Client: A tyrosine on a helix of my target, a FaeA-like family protein from Enterobacterales, sits amid the site my nanobody faces.

The target sequence: MDKLTKKERIYMNLGKICSTRMGETRSTDPYLPESCWPKTREVAEECGESIYVTRHWLLQLVGEGKVNCYQGGAGRSNSLRWCIPNR

The starting nanobody: EVQLVESGGGLVQPGGSLRLSCAASGFTFGIYSNGWFRQAPGQEREFVAAIEESDGSTDYSDSAEGRFTISRDNAKNTVYLQMNSLKPEDTGVYFCVRHQLTPSGGAETVWGQGTQVTVSS

Predicted starting complex, target first:
């Protein structure tokens, strides 16, 4: 594997953030509470990508059933939160 | 339901310029961003440029930066892509794309039909 695509890096880094946060919650729940799901900006910063590129690929991953999306606030672009199902 | 319609494509010589337009129609709950992707024959669609609704910030691919400019005319509900210093490798179908809010509290991607840009002598 010579190089990951932007989509693959975004998915991988989302998973890392979610796993880290799951450990911090100390919960026995099999998935991360929605209030703890990372925001688009947080994923973008971890990946070194713009907010637009990050959101674009995350939305494609939602359409593929690999990522869930939650709007946790009043309709601003950085209010969307993301998780990998069962994480 | 939102529809995006691109226009302004065509045949242009290397070094030339084109201005693409993307007119939006239909109901939307809210907009996160508008942007452009392009696709050459036999290739996957690739990102070109985007503009964020909330603060007007822009993002460009490496190949577009310095040559292309994305802008928005809110009164006309239209997004533009000004393409300067065109090269044969810019040839492809250019798609307008929008990230917008859904009623269920999520987001979705809406694609236009595309407009052909051909850069050739």

How do they meet?

Consultant: Every structure and binding outcome here is computed rather than measured. Numbering runs sequentially along each chain, not by an antibody scheme. Your tyrosine is target Tyr52, surrounded by the binder's Ser33, Phe37, Phe47, Ala50 and His99. Nearby, target Arg55 forms a salt bridge with binder Glu52, while binder Gly105 makes a backbone-to-backbone hydrogen bond with target Gln71.

Client: Does the T109A variant bind the target more tightly than the start?

Consultant: No, predicted binding is essentially unchanged. Threonine and alanine alike only graze target Leu59 from this CDR3 position. Binder Leu101 gains contact with target Gln71, while binder Ala107 loses contact with Leu59. Thr109 stays.

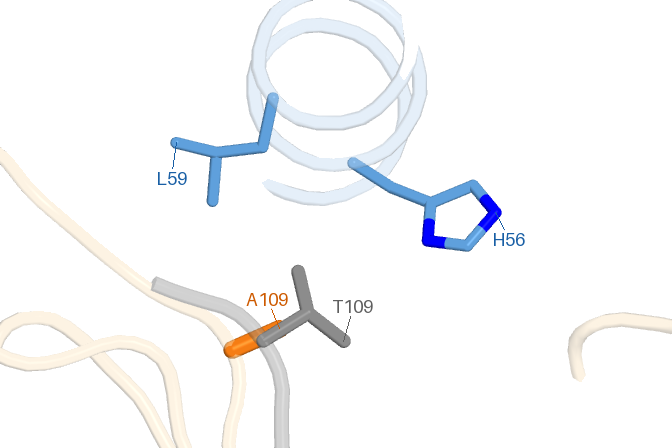
T109A beside target His56 and Leu59, with the old side chain gray, the new one orange and target residues blue. Throughout, dashed lines are the polar contacts of just the one model drawn; some don't hold up in repeat predictions, and the text doesn't count them.

Client: If we make Y32V, do we lose affinity?

Consultant: No, we are predicted to gain it. In CDR1, valine rests against target Arg55, Ser77 and Leu80 as tyrosine does, and binder Leu101 picks up target Gln71. A compact hydrophobic group may fit this spot more easily than a large ring. This becomes the best design so far.

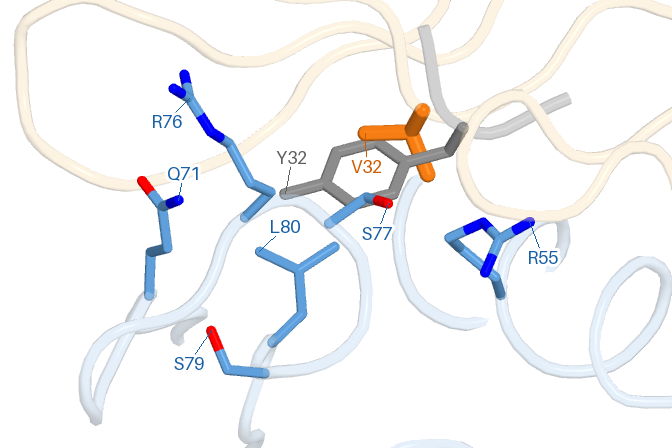
Y32V with target Arg55, Gln71, Ser77 and Leu80.

Client: Does adding A50L favor or disfavor binding?

Consultant: It strongly disfavors binding in the predictions. Ala50, in CDR2, lies against target Tyr52, and with leucine no reliable binding arrangement emerges. There is probably room for a methyl group beside the ring but little more. We keep alanine.

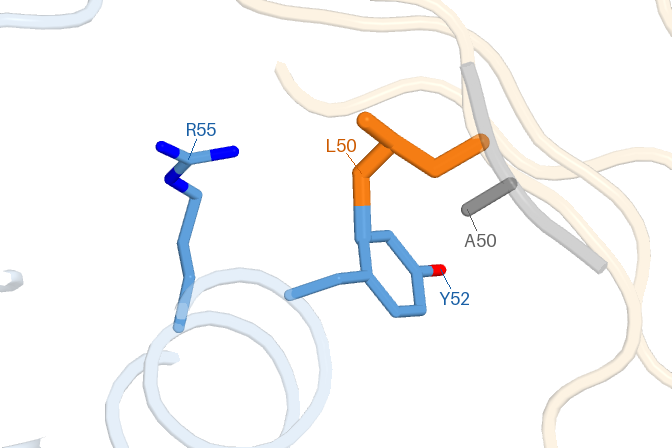
A50L with target Tyr52 and Arg55.

Client: Does the H99S variant bind more tightly than the best design so far?

Consultant: No; predicted binding is far weaker. From CDR3, His99 touches target Tyr52, Arg55, His56 and Leu59 and hydrogen-bonds to Arg55. With serine the nanobody cannot be placed with confidence, perhaps because so short a side chain leaves that helix face uncovered. Histidine stays.

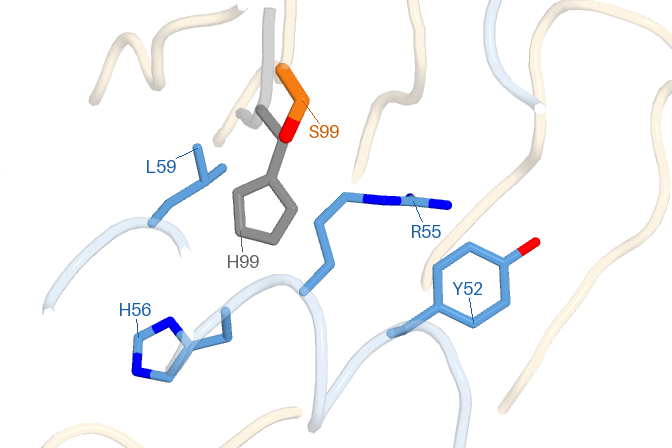
H99S with target Tyr52, Arg55, His56 and Leu59.

Client: Do we lose affinity with V97A?

Consultant: No, predicted affinity is kept. Val97, at the base of CDR3, only brushes target Tyr52, so there seems little to lose. Alanine makes no consistent target contact, while binder Ser33 gains a hydrogen bond to target Arg55. The swap is not carried forward.

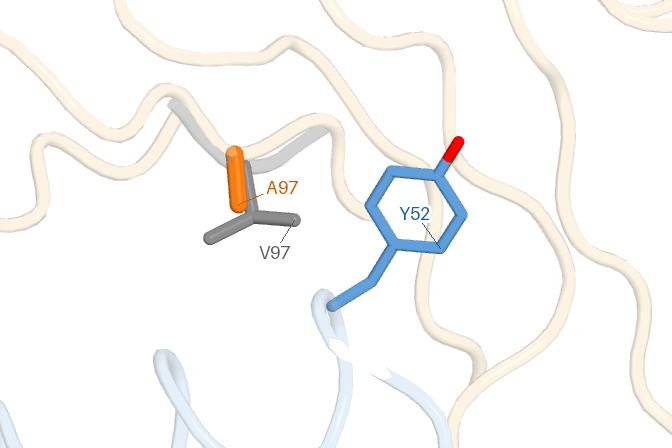
V97A with target Tyr52.

Client: Tell me whether H99I favors or disfavors binding.

Consultant: It heavily disfavors modelled binding. Histidine's packing along the target helix and its bond to Arg55 give way to an uncertain placement. Isoleucine offers bulk, but is branched and has no side-chain hydrogen bonding, suggesting that flatness or polarity matters here. We retain His99.

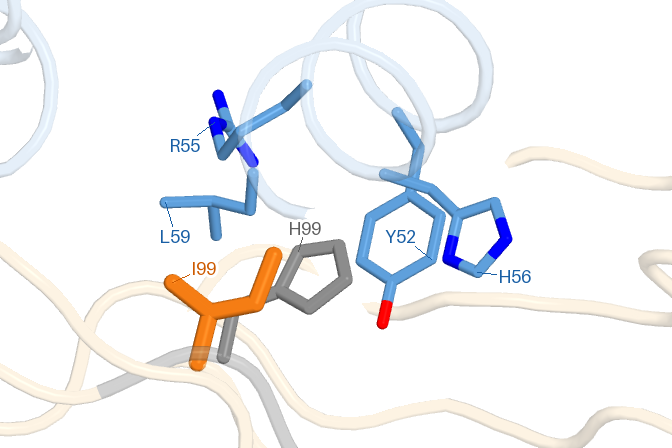
H99I with target Tyr52, Arg55, His56 and Leu59.

Client: Does S33G give tighter binding than the best design so far?

Consultant: Yes, it is predicted to bind more tightly. Serine in CDR1 presses on target Tyr52, whereas glycine only skims Tyr52 and Arg55. Binder Asp59 gains packing on target Ser50, and binder Phe37 loses it on Tyr52. Those contacts don't readily explain the gain; glycine may relieve crowding or let the backbone adjust. Gly33 joins Val32.

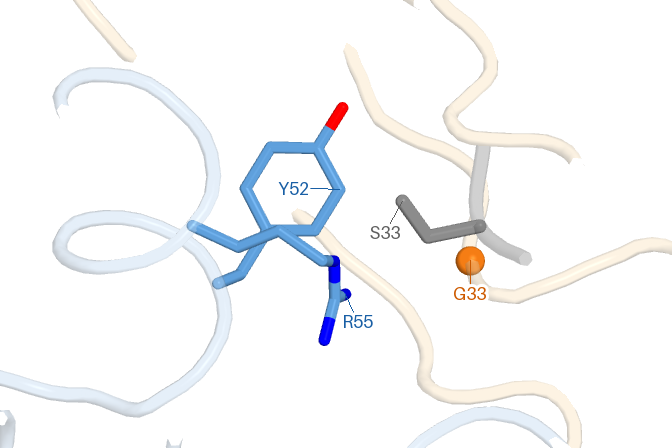
S33G with target Tyr52 and Arg55.

Client: If we now make V97M, does affinity suffer?

Consultant: Yes, computed affinity falls sharply. Methionine packs against target Tyr52, which valine scarcely reaches. More contact need not help: the longer chain may crowd the tyrosine or its binder neighbors. Valine stays.

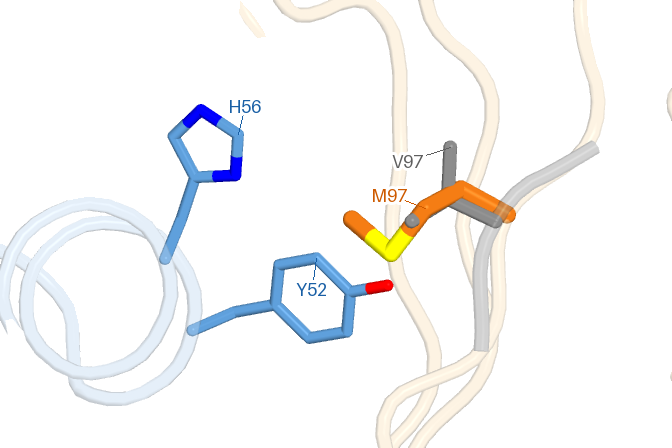
V97M with target Tyr52 and His56.

Client: Is N34T favorable or unfavorable for binding?

Consultant: Favorable, according to the predictions. Both asparagine and threonine make only glancing contact with target Tyr52, so the interface offers no clear reason. A small, beta-branched residue might support the shape of CDR1. The best design so far now carries Y32V/S33G/N34T.

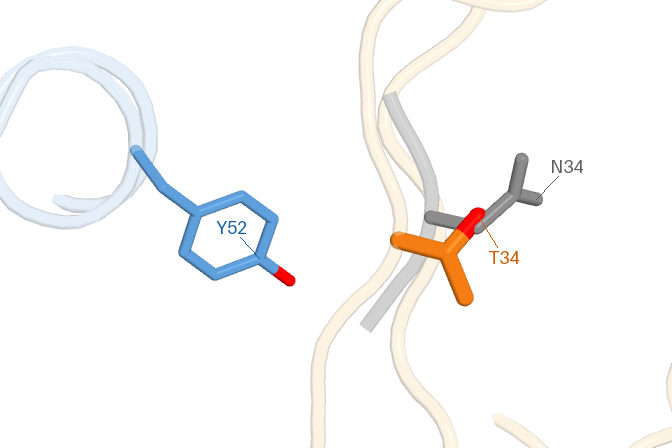
N34T with target Tyr52.

Client: Does the T34Y variant bind more tightly than that?

Consultant: No; binding is expected to be much weaker. Position 34 still hardly meets target Tyr52, but the hydrogen bond between that residue and the backbone of binder Val97 disappears. The bulky ring may distort the binder locally. We keep Thr34.

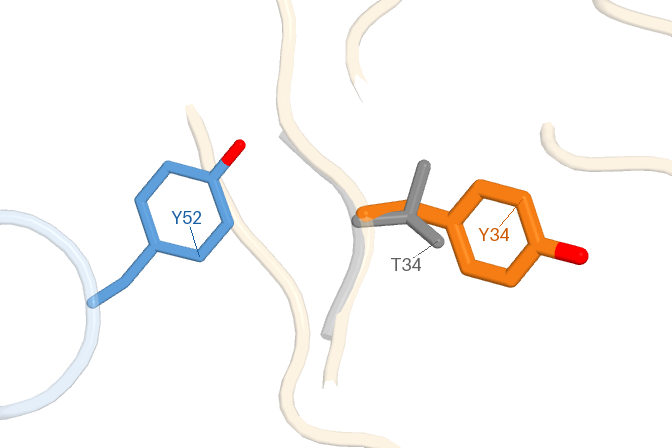
T34Y with target Tyr52.

Client: Would H99E cost us affinity?

Consultant: Yes, predicted affinity drops steeply. Glutamate keeps packing on target Tyr52, Arg55 and Leu59, forms a salt bridge with Arg55 and hydrogen-bonds to the backbone of His56. However, packing on His56 goes, and binder Val32 loses target Leu80. Burying a carboxylate may cost more than the bridge returns, particularly as Arg55 already pairs with binder Glu52. The swap is dropped.

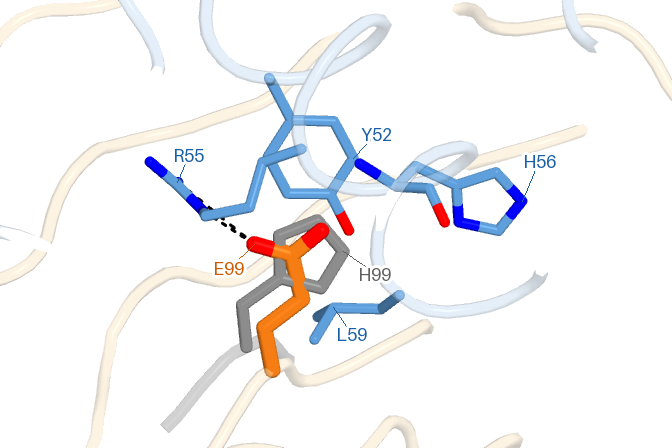
H99E with target Tyr52, Arg55, His56 and Leu59.

Client: Does A107R work for or against binding?

Consultant: Strongly against, as modelled. Arginine retains alanine's contact with target Leu80 and adds a hydrogen bond to the backbone of target Ser77, but the nanobody shifts. Target Gln71 loses both its packing with binder Leu101 and its backbone bond with binder Gly105, and binder Val32 leaves Leu80. Accommodating the long side chain seems to displace CDR3, so alanine stays.

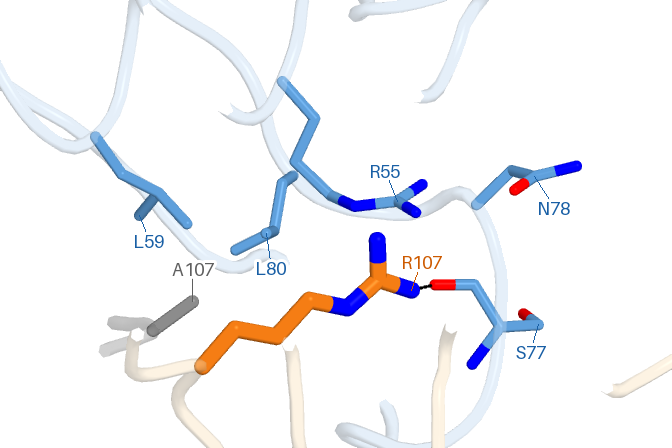
A107R with target Arg55, Leu59, Ser77, Asn78 and Leu80.

Client: Is binding tighter with T109I than in the best design so far?

Consultant: No, computed binding is about the same. Where threonine only grazes target Leu59, isoleucine packs on both His56 and Leu59, and binder His99 gains a hydrogen bond to His56. Since alanine is also neutral here, this position appears tolerant. Thr109 remains.

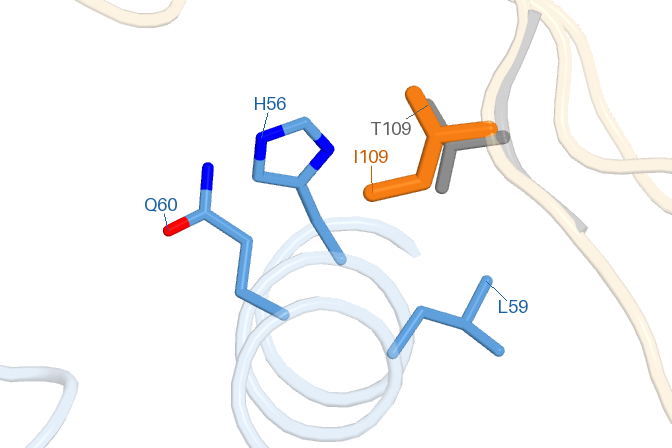
T109I with target His56, Leu59 and Gln60.

Client: If we make H99D, do we lose affinity?

Consultant: Yes, the predicted loss is large. Aspartate forms a salt bridge with target Arg55 and touches Leu59, but lacks histidine's packing on Tyr52, Arg55 and His56. Binder Asp59 also stops packing on target Ser50. As with glutamate, a complementary charge seems a poor substitute for the ring. His99 stays.

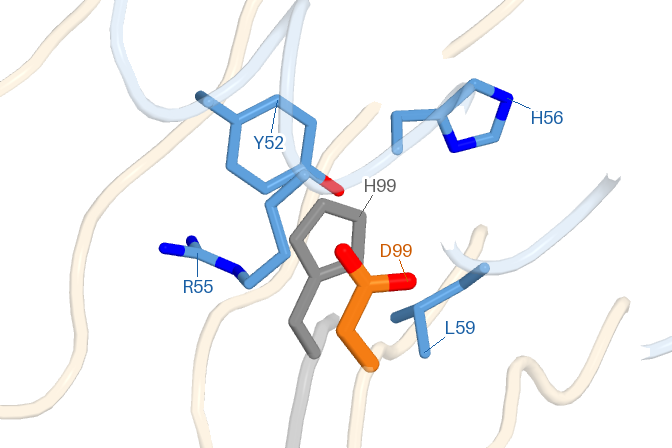
H99D with target Tyr52, Arg55, His56 and Leu59.

Client: Comment on whether G35W favors or disfavors binding.

Consultant: It greatly disfavors predicted binding. Gly35, in CDR1, hydrogen-bonds through its backbone to target Tyr52. Tryptophan instead bonds to that tyrosine's backbone and lies against Arg55 and His56, and the nanobody moves. New contacts form, including hydrogen bonds from binder Glu52 to target Ser77 and binder Ser57 to Tyr52. Yet binder Val32, Phe47 and Asp59 lose their packing on target Leu80, Tyr52 and Ser50, respectively. The indole probably takes space the tyrosine needs. We keep glycine.

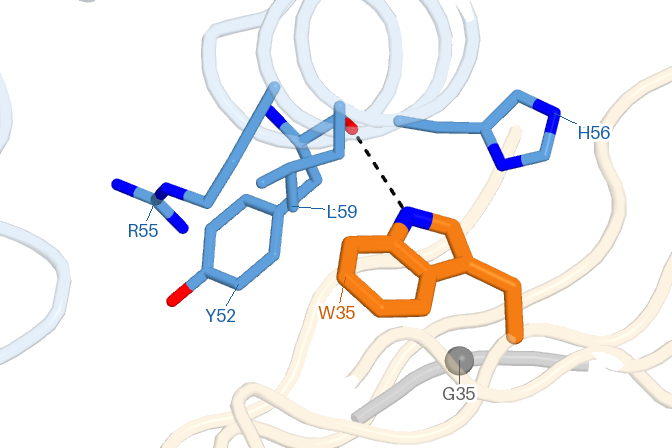
G35W with target Tyr52, Arg55, His56 and Leu59.

Client: With Gly33 and Thr34 in place, does V97A tighten binding?

Consultant: No, predicted binding is essentially unchanged in this trial too. Position 97 hydrogen-bonds to target Tyr52 through its backbone, which alanine preserves, and binder Phe37 regains contact with the ring. That may be why trimming the side chain is tolerated. Val97 stays.

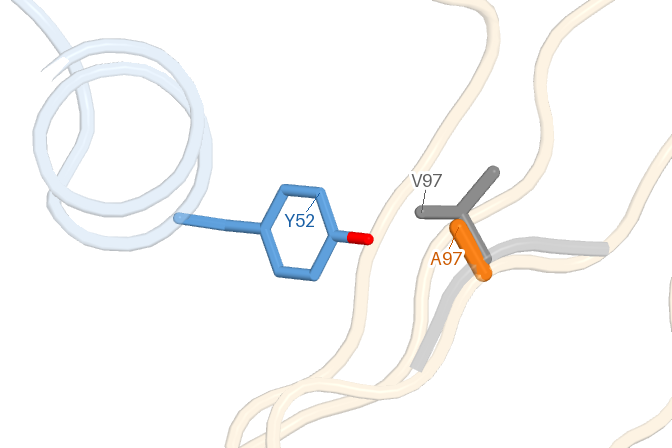
V97A with target Tyr52.

Client: Which design is best overall?

Consultant: The Y32V/S33G/N34T variant, which is predicted to bind far better than the start and has a confidently modelled interface.

Its sequence: EVQLVESGGGLVQPGGSLRLSCAASGFTFGIVGTGWFRQAPGQEREFVAAIEESDGSTDYSDSAEGRFTISRDNAKNTVYLQMNSLKPEDTGVYFCVRHQLTPSGGAETVWGQGTQVTVSS

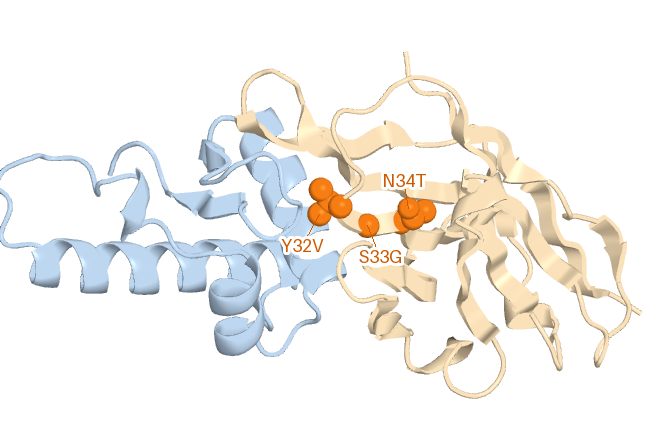
The whole complex, with the target pale blue, the binder pale orange and the Y32V/S33G/N34T positions as orange spheres.

Client: What does this target want from a binder?

Consultant: The predictions favor an uncrowded pocket for target Tyr52. Binder Phe47 and Ala50 line it, while the backbones of Gly35 and Val97 supply hydrogen bonds. Keep that neighborhood of the binder compact, with glycine at 33 and 35, threonine at 34, alanine at 50, and valine or alanine at 97.

They also favor histidine at binder position 99, spanning target Tyr52, Arg55, His56 and Leu59; serine, isoleucine, glutamate and aspartate all fare far worse. At 32, valine is preferred to tyrosine against target Arg55, Ser77 and Leu80. A small Ala107 appears to let binder Leu101 and Gly105 stay on target Gln71, while 109 accepts alanine, threonine or isoleucine.

The modelled interface also pairs binder Glu52 with target Arg55, binder Asp59 with target Ser50, and binder Phe37 and Trp111 with target His56, though no swap tests those binder residues. The predictions argue against bulky residues at 34, 35, 50, 97 and 107, and against trading the ring at 99 for a salt bridge.